# An antibody Fv against the helix and adjoining loop of Arabidopsis SUMO3

A loop lysine just beyond a helix was the most distinctive residue of the site, offering both a charge to pair with and a long aliphatic stem to lie against. It belonged to small ubiquitin-related modifier 3 (SUMO3) of Arabidopsis thaliana, and the binder was an antibody Fv. All structures and binding effects described here were predicted by a model, and none is an experimental result.

Target sequence: MSNPQDDKPIDQEQEAHVILKVKSQDGDEVLFKNKKSAPLKKLMYVYCDRRGLKLDAFAFIFNGARIGGLETPDELDMEDGDVIDACRAMSGGLRANQRQWSYMLFDHNGL

Starting design: VH: QVQLQESGPGLVKPSQTLSLTCSFSGFSIDDPLYDSGWIRQPSGKGLEWLAYIDSKGSTNYNPSLKSRLTISKDTSKNQVSLKITSVTAADTAVYFCARVRNGVIDYWGQGTLVTVSS VL: DIQMTQSTSSLSASVGDRVTITCRASQRVNGLLAWYQQKPGKAVKLLIYYADILESGVPSRFSGSGSGTDYTLTISSLQQEDFATYFCQQPDSSSPTFGQGTKLEIK

Here is the predicted structure of the unmutated complex.
């Protein structure tokens, strides 16, 4: 009997992507296009860099669980429109450094 | 315009302490977006990370060298310093200071040569 | 530690050539790979960060790509000033590491 995963012709890596929203506590949303096989750490770094903040300024939460950055959308079963919450670090070091970036579409480009 | 300038002794005798200073202009070493640090390159060889220090003074050292390294900062002078104790000929290198943005070195100094020789 | 390997230590090319320099990580790098240019007697320059983002002021003939453990720097049409040594770096972790460098020489 054939294995179902073996029935499909696989050319090299297919560019399967997901569109994700990163939502901050102050209601800003940024859109990312992420390759489903690529780790989320780049998305996290880009989000922080655009807001002029270090990575450790935020915890990134998906479905109630913290993302460490090594996870991929495939591993987390992410779909288009899924939301990652960007939450400020607990002890309250506030930097009200808002950027005008309300959205960003980010191609997988070799992730 | 961001500028980084290394200052060092040029020549150091074996077993002594090598002291380096980086003067930064065009940004503050207290800016929480940036870390500061030191990279070295022995002649004809690759780049070796030595140490980073963040805006709050928290330090991170290359594990293979950490017992001999001390990085510090002087906020009033906008300077970061590195000390290397018990130097040998293996410490002969060009030393670069660096500005770091989320792990990426976006500015390097021009480098200063330090030679360890009797 | 994540070891970074540039399999080609030296590469000869002519002005106008398309050049690709490769870098392999010993374990998955989270899309954070950086590329630097070093010329003798000059400060090292950041070219590409986060694998594929061009640093401000860097010519558009430079591009980066790759995922997982395999990364490339491409120069689409080599210029005289591009003859230099190119280093990759993984900047994520408490112990950043560099590739050994690839020297790009005039043929």

Binder residues carry the prefix H: or L: for the heavy or light chain, and target residues carry none. Numbering is sequential along each chain and follows no antibody scheme.

In the starting model, the lysine, K54, formed a salt bridge with H:D35. H:N102 lay against K54 and Y45 and hydrogen-bonded to the backbone of L53 and L55, while H:L33 covered G52 and L53. Along the helix, H:R101 paired with D49 and L:D52 with K42, and L:L32 and L:Y50 both met Y45. L:R28 and L:N30 rested on P39. Each step made a substitution in the baseline, the best design up to that point, and was judged against it.

## CDR-L2 and the helix

In step 1, L:I53L underperformed in silico. The isoleucine had only grazed V46, whereas leucine settled against K42 in a shifted pose. New contacts appeared, some with the target's C-terminal tail, but H:N102 lost its hydrogen bond to L55 and L:Y50 left V46. Moving the side-chain branch may have disturbed the seating of the whole Fv.

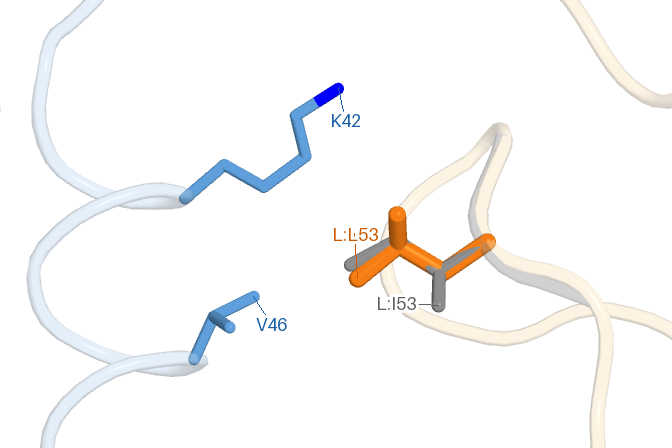
L:I53L beside K42 and V46, with the old binder laid onto the new pose, the old side chain gray, the new one orange and target residues blue. Dashes in these pictures mark polar contacts in a single prediction; a bond that most other predictions lack is treated as absent in the text.

L:Y50L was expected to make little difference and was not adopted. Tyrosine had contacted K42, Y45 and V46 and hydrogen-bonded to K42 through its own backbone; leucine kept only Y45. As the pose moved, new hydrogen bonds from H:R101 to Y45 and from L:R28 to L70 possibly offset the loss.

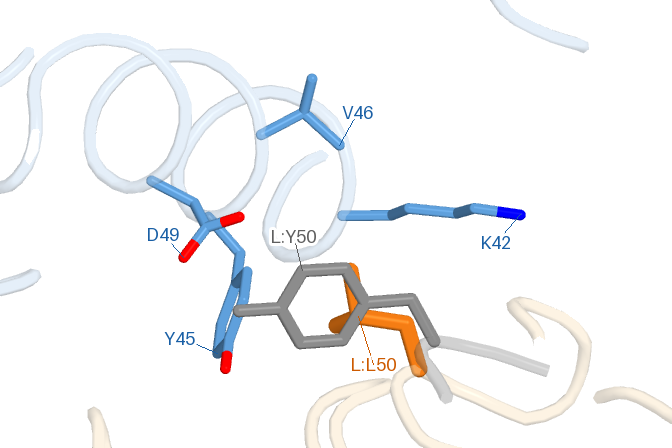
L:Y50L with target residues K42, Y45, V46 and D49.

## The heavy chain and the K54 loop

The calculation favored H:P32E, which became the baseline. Both proline and glutamate at this CDR-H1 position merely brushed K54, while H:N102 exchanged its packing against Y45 for L55. These contacts did not clearly explain the gain, although removing proline may have relaxed the loop backbone.

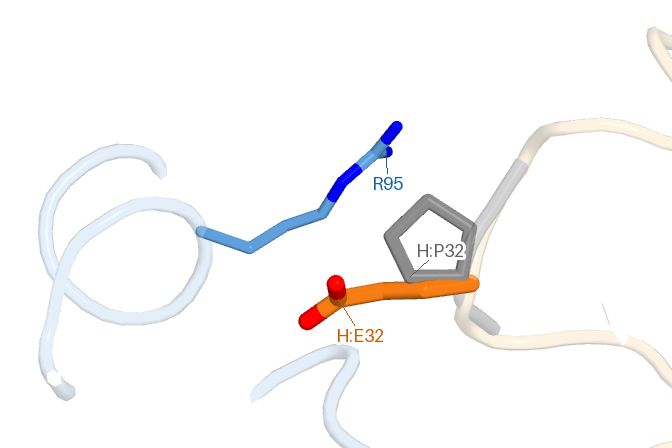
H:P32E with target residue R95.

H:D35W was expected to reduce affinity sharply. Aspartate had paired with K54, and with tryptophan the model could not place the Fv reliably. Loss of the charge, the bulk of the indole ring, or both could have been responsible.

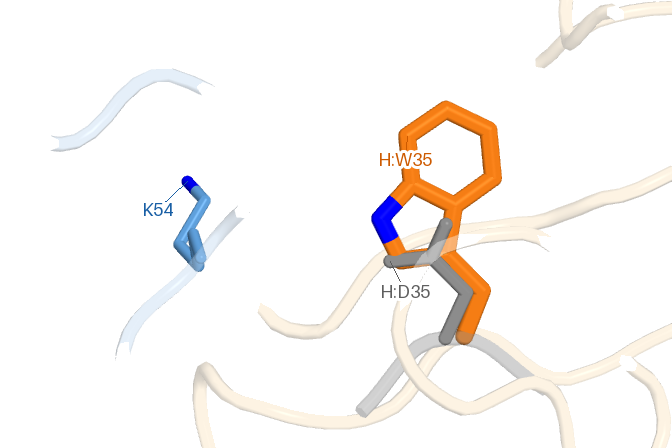
H:D35W with target residue K54.

In CDR-H3, H:N102F was strongly disfavored by the calculation. The asparagine had hydrogen-bonded to the backbone of L53 and L55 while lying against K54 and L55. Phenylalanine has no side-chain group able to make such bonds, and no dependable complex emerged.

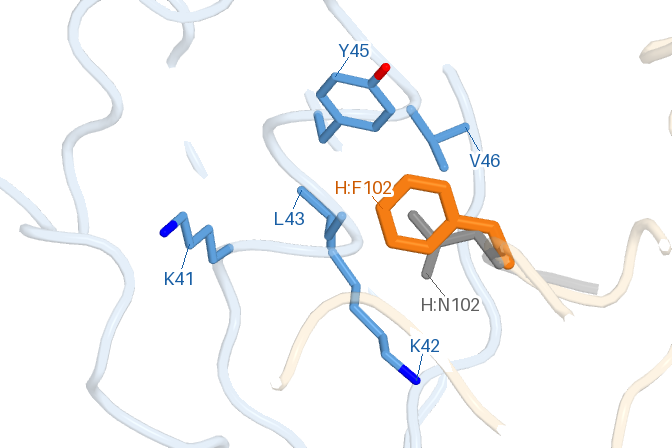
H:N102F with K41, K42, L43, Y45 and V46, the old binder laid onto the new pose.

At the same position, H:N102L underperformed badly in silico, leaving the binding mode uncertain. Leucine is close to asparagine in size and shape, so the result suggested that the polar amide mattered and that bulk alone had not caused the phenylalanine result.

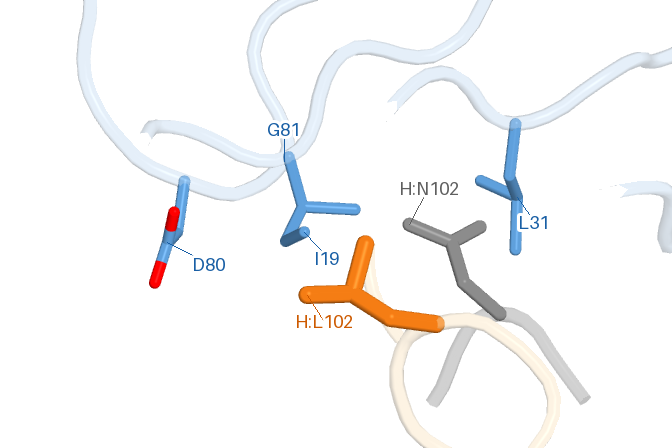
H:N102L with I19, L31, D80 and G81, the old binder laid onto the new pose.

## The helix face and the charged contacts

L:L32V, in CDR-L1, was expected to hurt. Leucine had spanned K41, K42 and Y45, but the shorter valine no longer reached K42. Elsewhere, H:L33 left G52 and L:R28 left P39, while R95 paired with H:E32 but also approached the like-charged H:K56. The reach of leucine apparently suited this stretch of helix better.

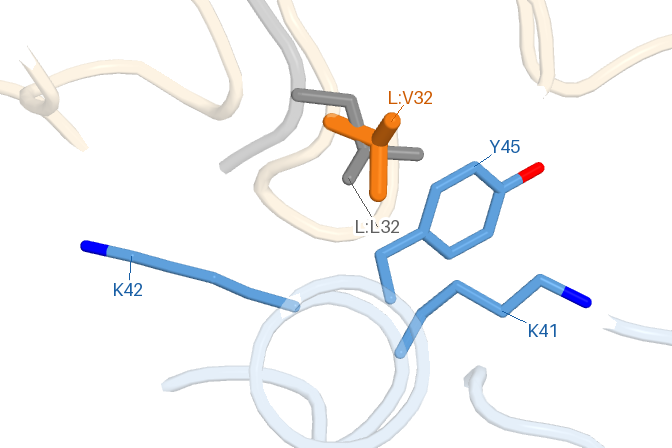
L:L32V with target residues K41, K42 and Y45.

In step 8, H:R101H was heavily disfavored by the calculation. The salt bridge to D49 became a hydrogen bond, and in the shifted pose H:N102 lost its bond to L53 and its contact with K54. Histidine is shorter than arginine and mostly neutral, and new CDR-H1 contacts with G93, L94 and R95 evidently did not compensate.

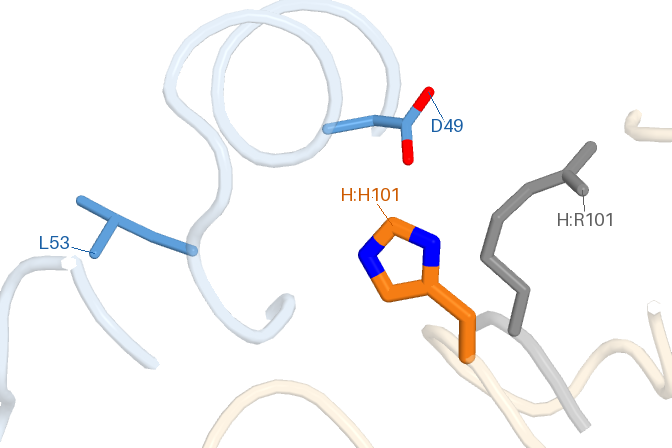
H:R101H with target residues D49 and L53.

H:D35E was expected to reduce affinity. The salt bridge to K54 survived and H:E32 gained one with R99, but H:N102 no longer packed against L55, nor L:R28 against P39. Charge alone therefore seemed insufficient, since the extra methylene of glutamate may have altered the spacing between the partners.

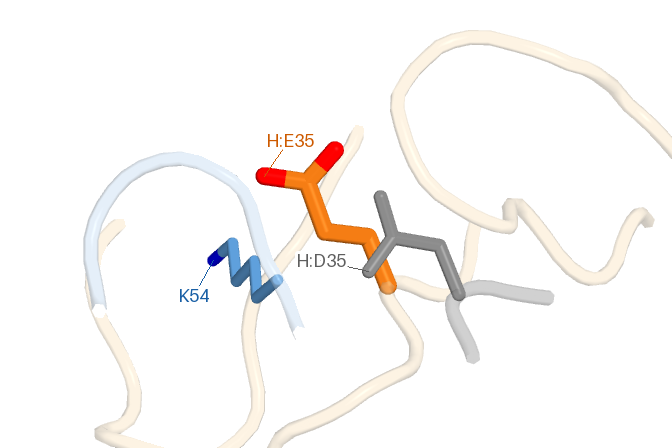
H:D35E with target residue K54.

The calculation was essentially indifferent to H:D31S, and the baseline stood. Aspartate had made glancing contact with R95, and serine had no consistent partner, as might be expected at the edge of an interface. The pose moved, bringing H:E32 and H:K56 into hydrogen bonds with Q98 and taking L:R28 off P39.

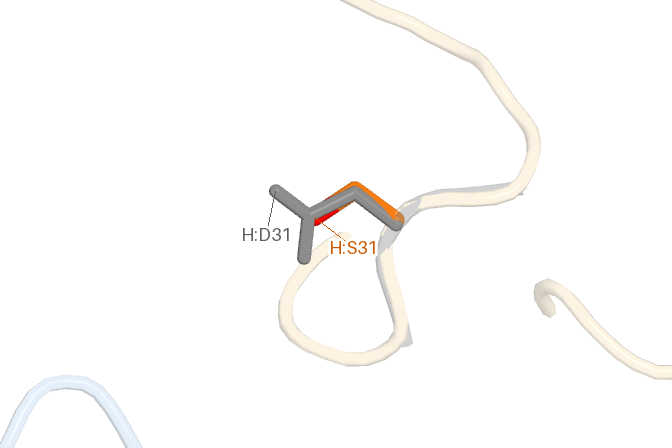
H:D31S, the old binder laid onto the new pose, with no target residue close enough to draw.

Back in CDR-L2, L:D52Q was expected to hurt severely. Aspartate had formed a salt bridge with K42, and the longer, neutral glutamine yielded no trustworthy pose. This charge pair probably helped to locate the light chain on the helix.

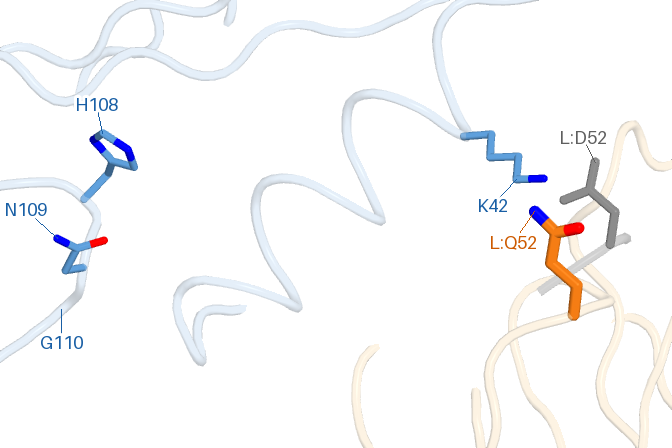
L:D52Q with target residues K42, H108, N109 and G110.

## CDR-H2 and the light-chain surface

H:Y52N slightly outperformed the baseline in silico and was carried forward alongside H:P32E. Neither tyrosine nor asparagine at this CDR-H2 position touched the target consistently, so the contacts left the small gain unexplained.

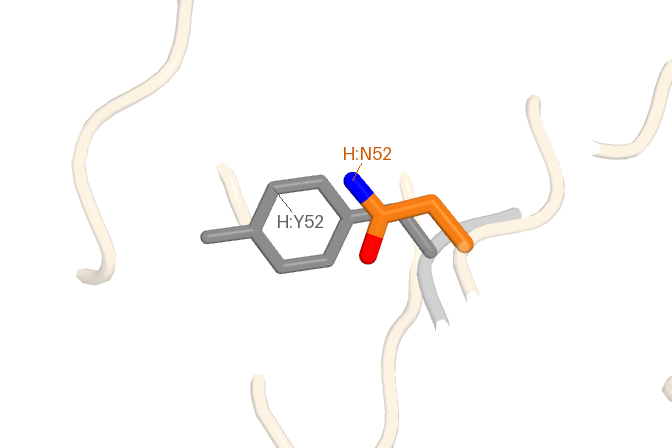
H:Y52N, with no target residue close enough to draw.

In step 13, the calculation disfavored L:Y50V. Valine touched K42 and Y45, but the backbone hydrogen bond to K42 disappeared. In the altered pose, D49 lost both its salt bridge with H:R101 and a hydrogen bond from the framework residue L:Y49, although L:R28 gained bonds to L70 and E75. Because leucine had been tolerated here, the short, β-branched shape of valine was a likelier cause than the missing ring.

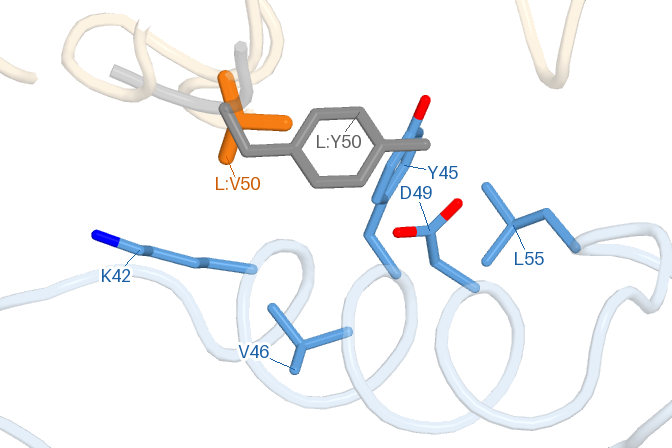
L:Y50V with target residues K42, Y45, V46, D49 and L55.

L:N30F was expected to enhance affinity, and it joined the baseline. Asparagine at this CDR-L1 position had rested only on P39, whereas phenylalanine, with a shift in pose, covered P39, K41 and L70. A proline ring, a lysine stem and a leucine make a largely nonpolar patch, which plausibly suited an aromatic ring better than a small amide.

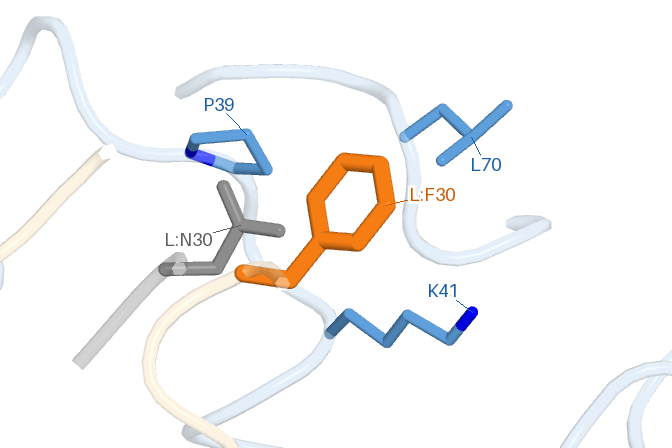
L:N30F with target residues P39, K41 and L70.

## CDR-H3 and its surroundings

Tried again on this baseline, H:R101H underperformed by a wide margin in silico. Without the arginine that had paired with D49, the model found no convincing arrangement. The added packing by L:F30 apparently could not stand in for that salt bridge.

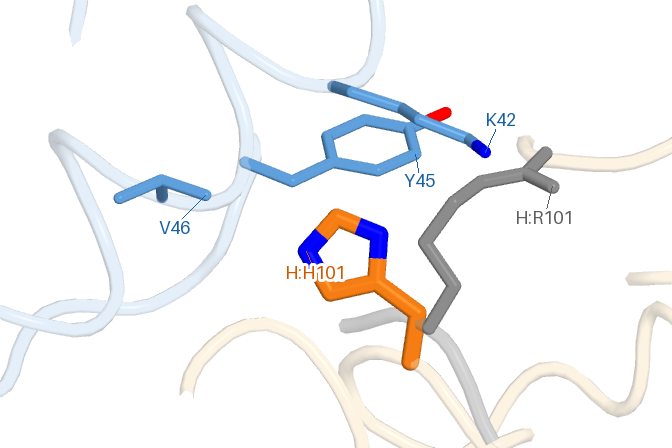
H:R101H with K42, Y45 and V46, the old binder laid onto the new pose.

H:N102Y was expected to reduce affinity greatly. The hold of asparagine on the backbone of L53 and L55 gave way to an unresolved pose. Tyrosine can hydrogen-bond, but its hydroxyl sits at the far end of a large ring. Together with the phenylalanine and leucine results, this pointed to a need for a side chain both compact and polar.

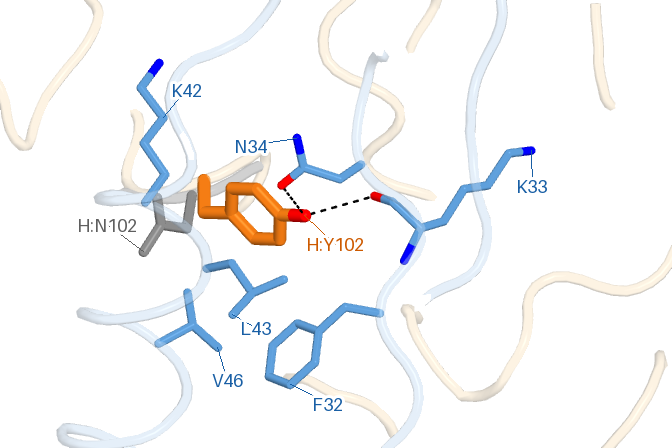
H:N102Y with F32, K33, N34, K42, L43 and V46, the old binder laid onto the new pose.

In step 17, H:E32S performed on a par with the baseline in silico, and glutamate stayed. Serine likewise only skimmed K54, while a change in pose took L:Y50 and L:I53 off V46. The tie supported the inference that H:P32E had helped by removing proline more than by adding charge.

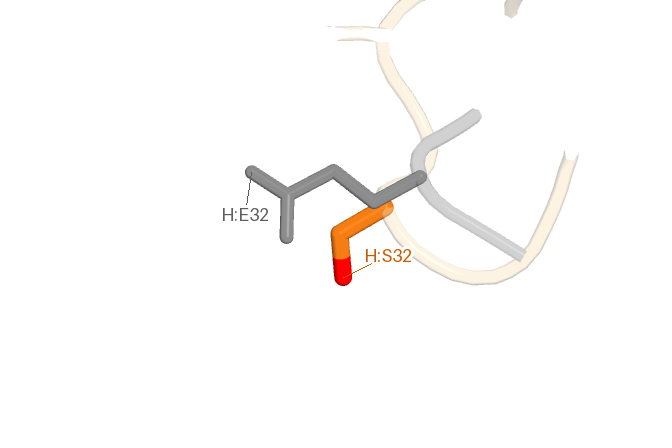
H:E32S, with no target residue close enough to draw.

L:P91N, in CDR-L3, was neither favored nor disfavored by the calculation and was not kept. Proline had lacked a regular target partner, and asparagine made only marginal contact with L105. The Fv shifted so that H:N52 and H:N60 met F106 while L:Y50 left V46, with no net benefit.

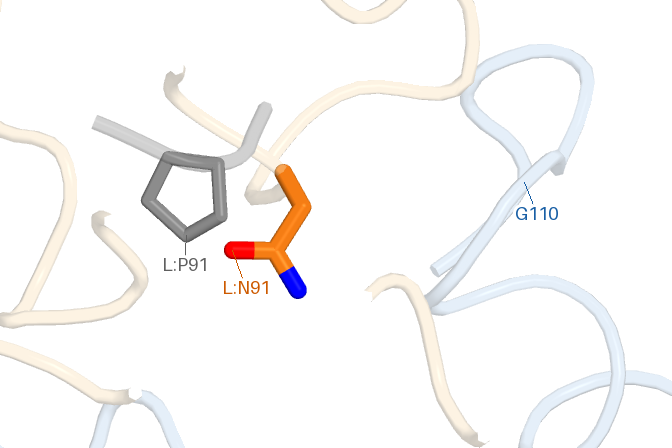
L:P91N with target residue G110.

H:V100I was expected to leave affinity about the same, so valine was retained. Neither side chain engaged the target steadily, which may explain the tolerance. In the shifted pose, L:G31 and L:S67 reached the end of the tail at G110 and L111, while L:Y50 and L:I53 lost V46.

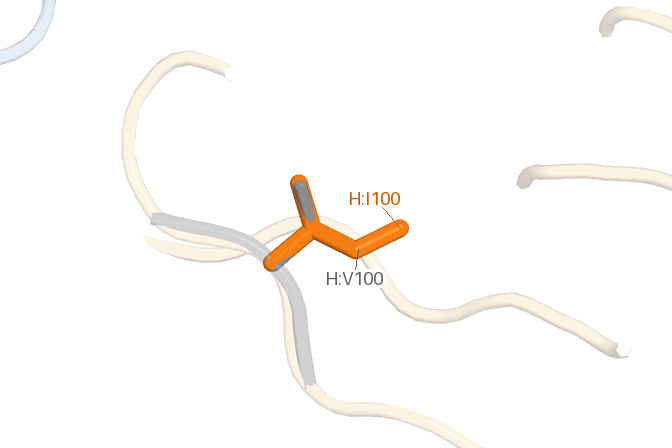
H:V100I, the old binder laid onto the new pose, with no target residue close enough to draw.

## The interface as a whole

The best design was H:P32E + H:Y52N + L:N30F. It far outperformed the starting Fv in silico, and its interface was predicted with confidence.

Final design: VH: QVQLQESGPGLVKPSQTLSLTCSFSGFSIDDELYDSGWIRQPSGKGLEWLANIDSKGSTNYNPSLKSRLTISKDTSKNQVSLKITSVTAADTAVYFCARVRNGVIDYWGQGTLVTVSS VL: DIQMTQSTSSLSASVGDRVTITCRASQRVFGLLAWYQQKPGKAVKLLIYYADILESGVPSRFSGSGSGTDYTLTISSLQQEDFATYFCQQPDSSSPTFGQGTKLEIK

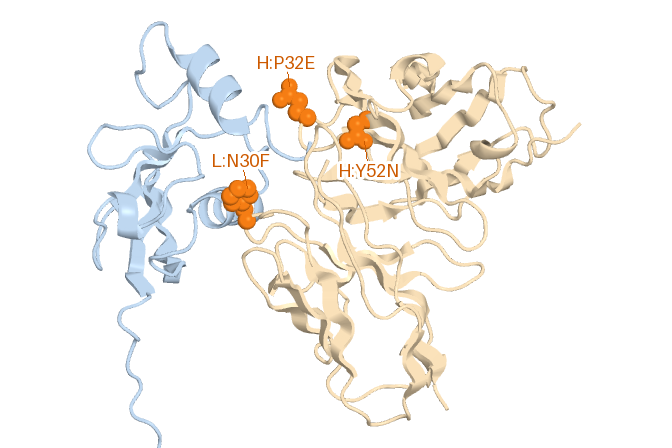
The whole final complex, with the target pale blue, the binder pale orange and the side chains changed by H:P32E + H:Y52N + L:N30F as orange spheres.

The predictions favored a binder built around precisely fitting polar contacts. It had a short acid at H:D35 for K54, an acid at L:D52 for K42, a long basic side chain at H:R101 for D49, and a compact amide at H:N102 for the backbone of L53 and L55. Around these, they favored nonpolar packing: an aromatic ring at L:F30 over P39, K41 and L70, leucine at L:L32 across the helix, isoleucine at L:I53 beside V46, and either L:Y50 or a leucine in its place against Y45. H:L33 covered G52 and L53 but was never varied. In CDR-H1, glutamate was preferred to the original H:P32, and serine served about as well.

The changes to avoid, by the same predictions, were neutralizing the binder's salt-bridge partners for K42, D49 and K54, lengthening H:D35, putting hydrophobic or aromatic residues at H:N102, and shortening L:L32 or L:Y50 to valine. New contacts with the C-terminal tail never accompanied a gain. The calculation instead favored keeping the polar core intact and extending nonpolar contact at its edge.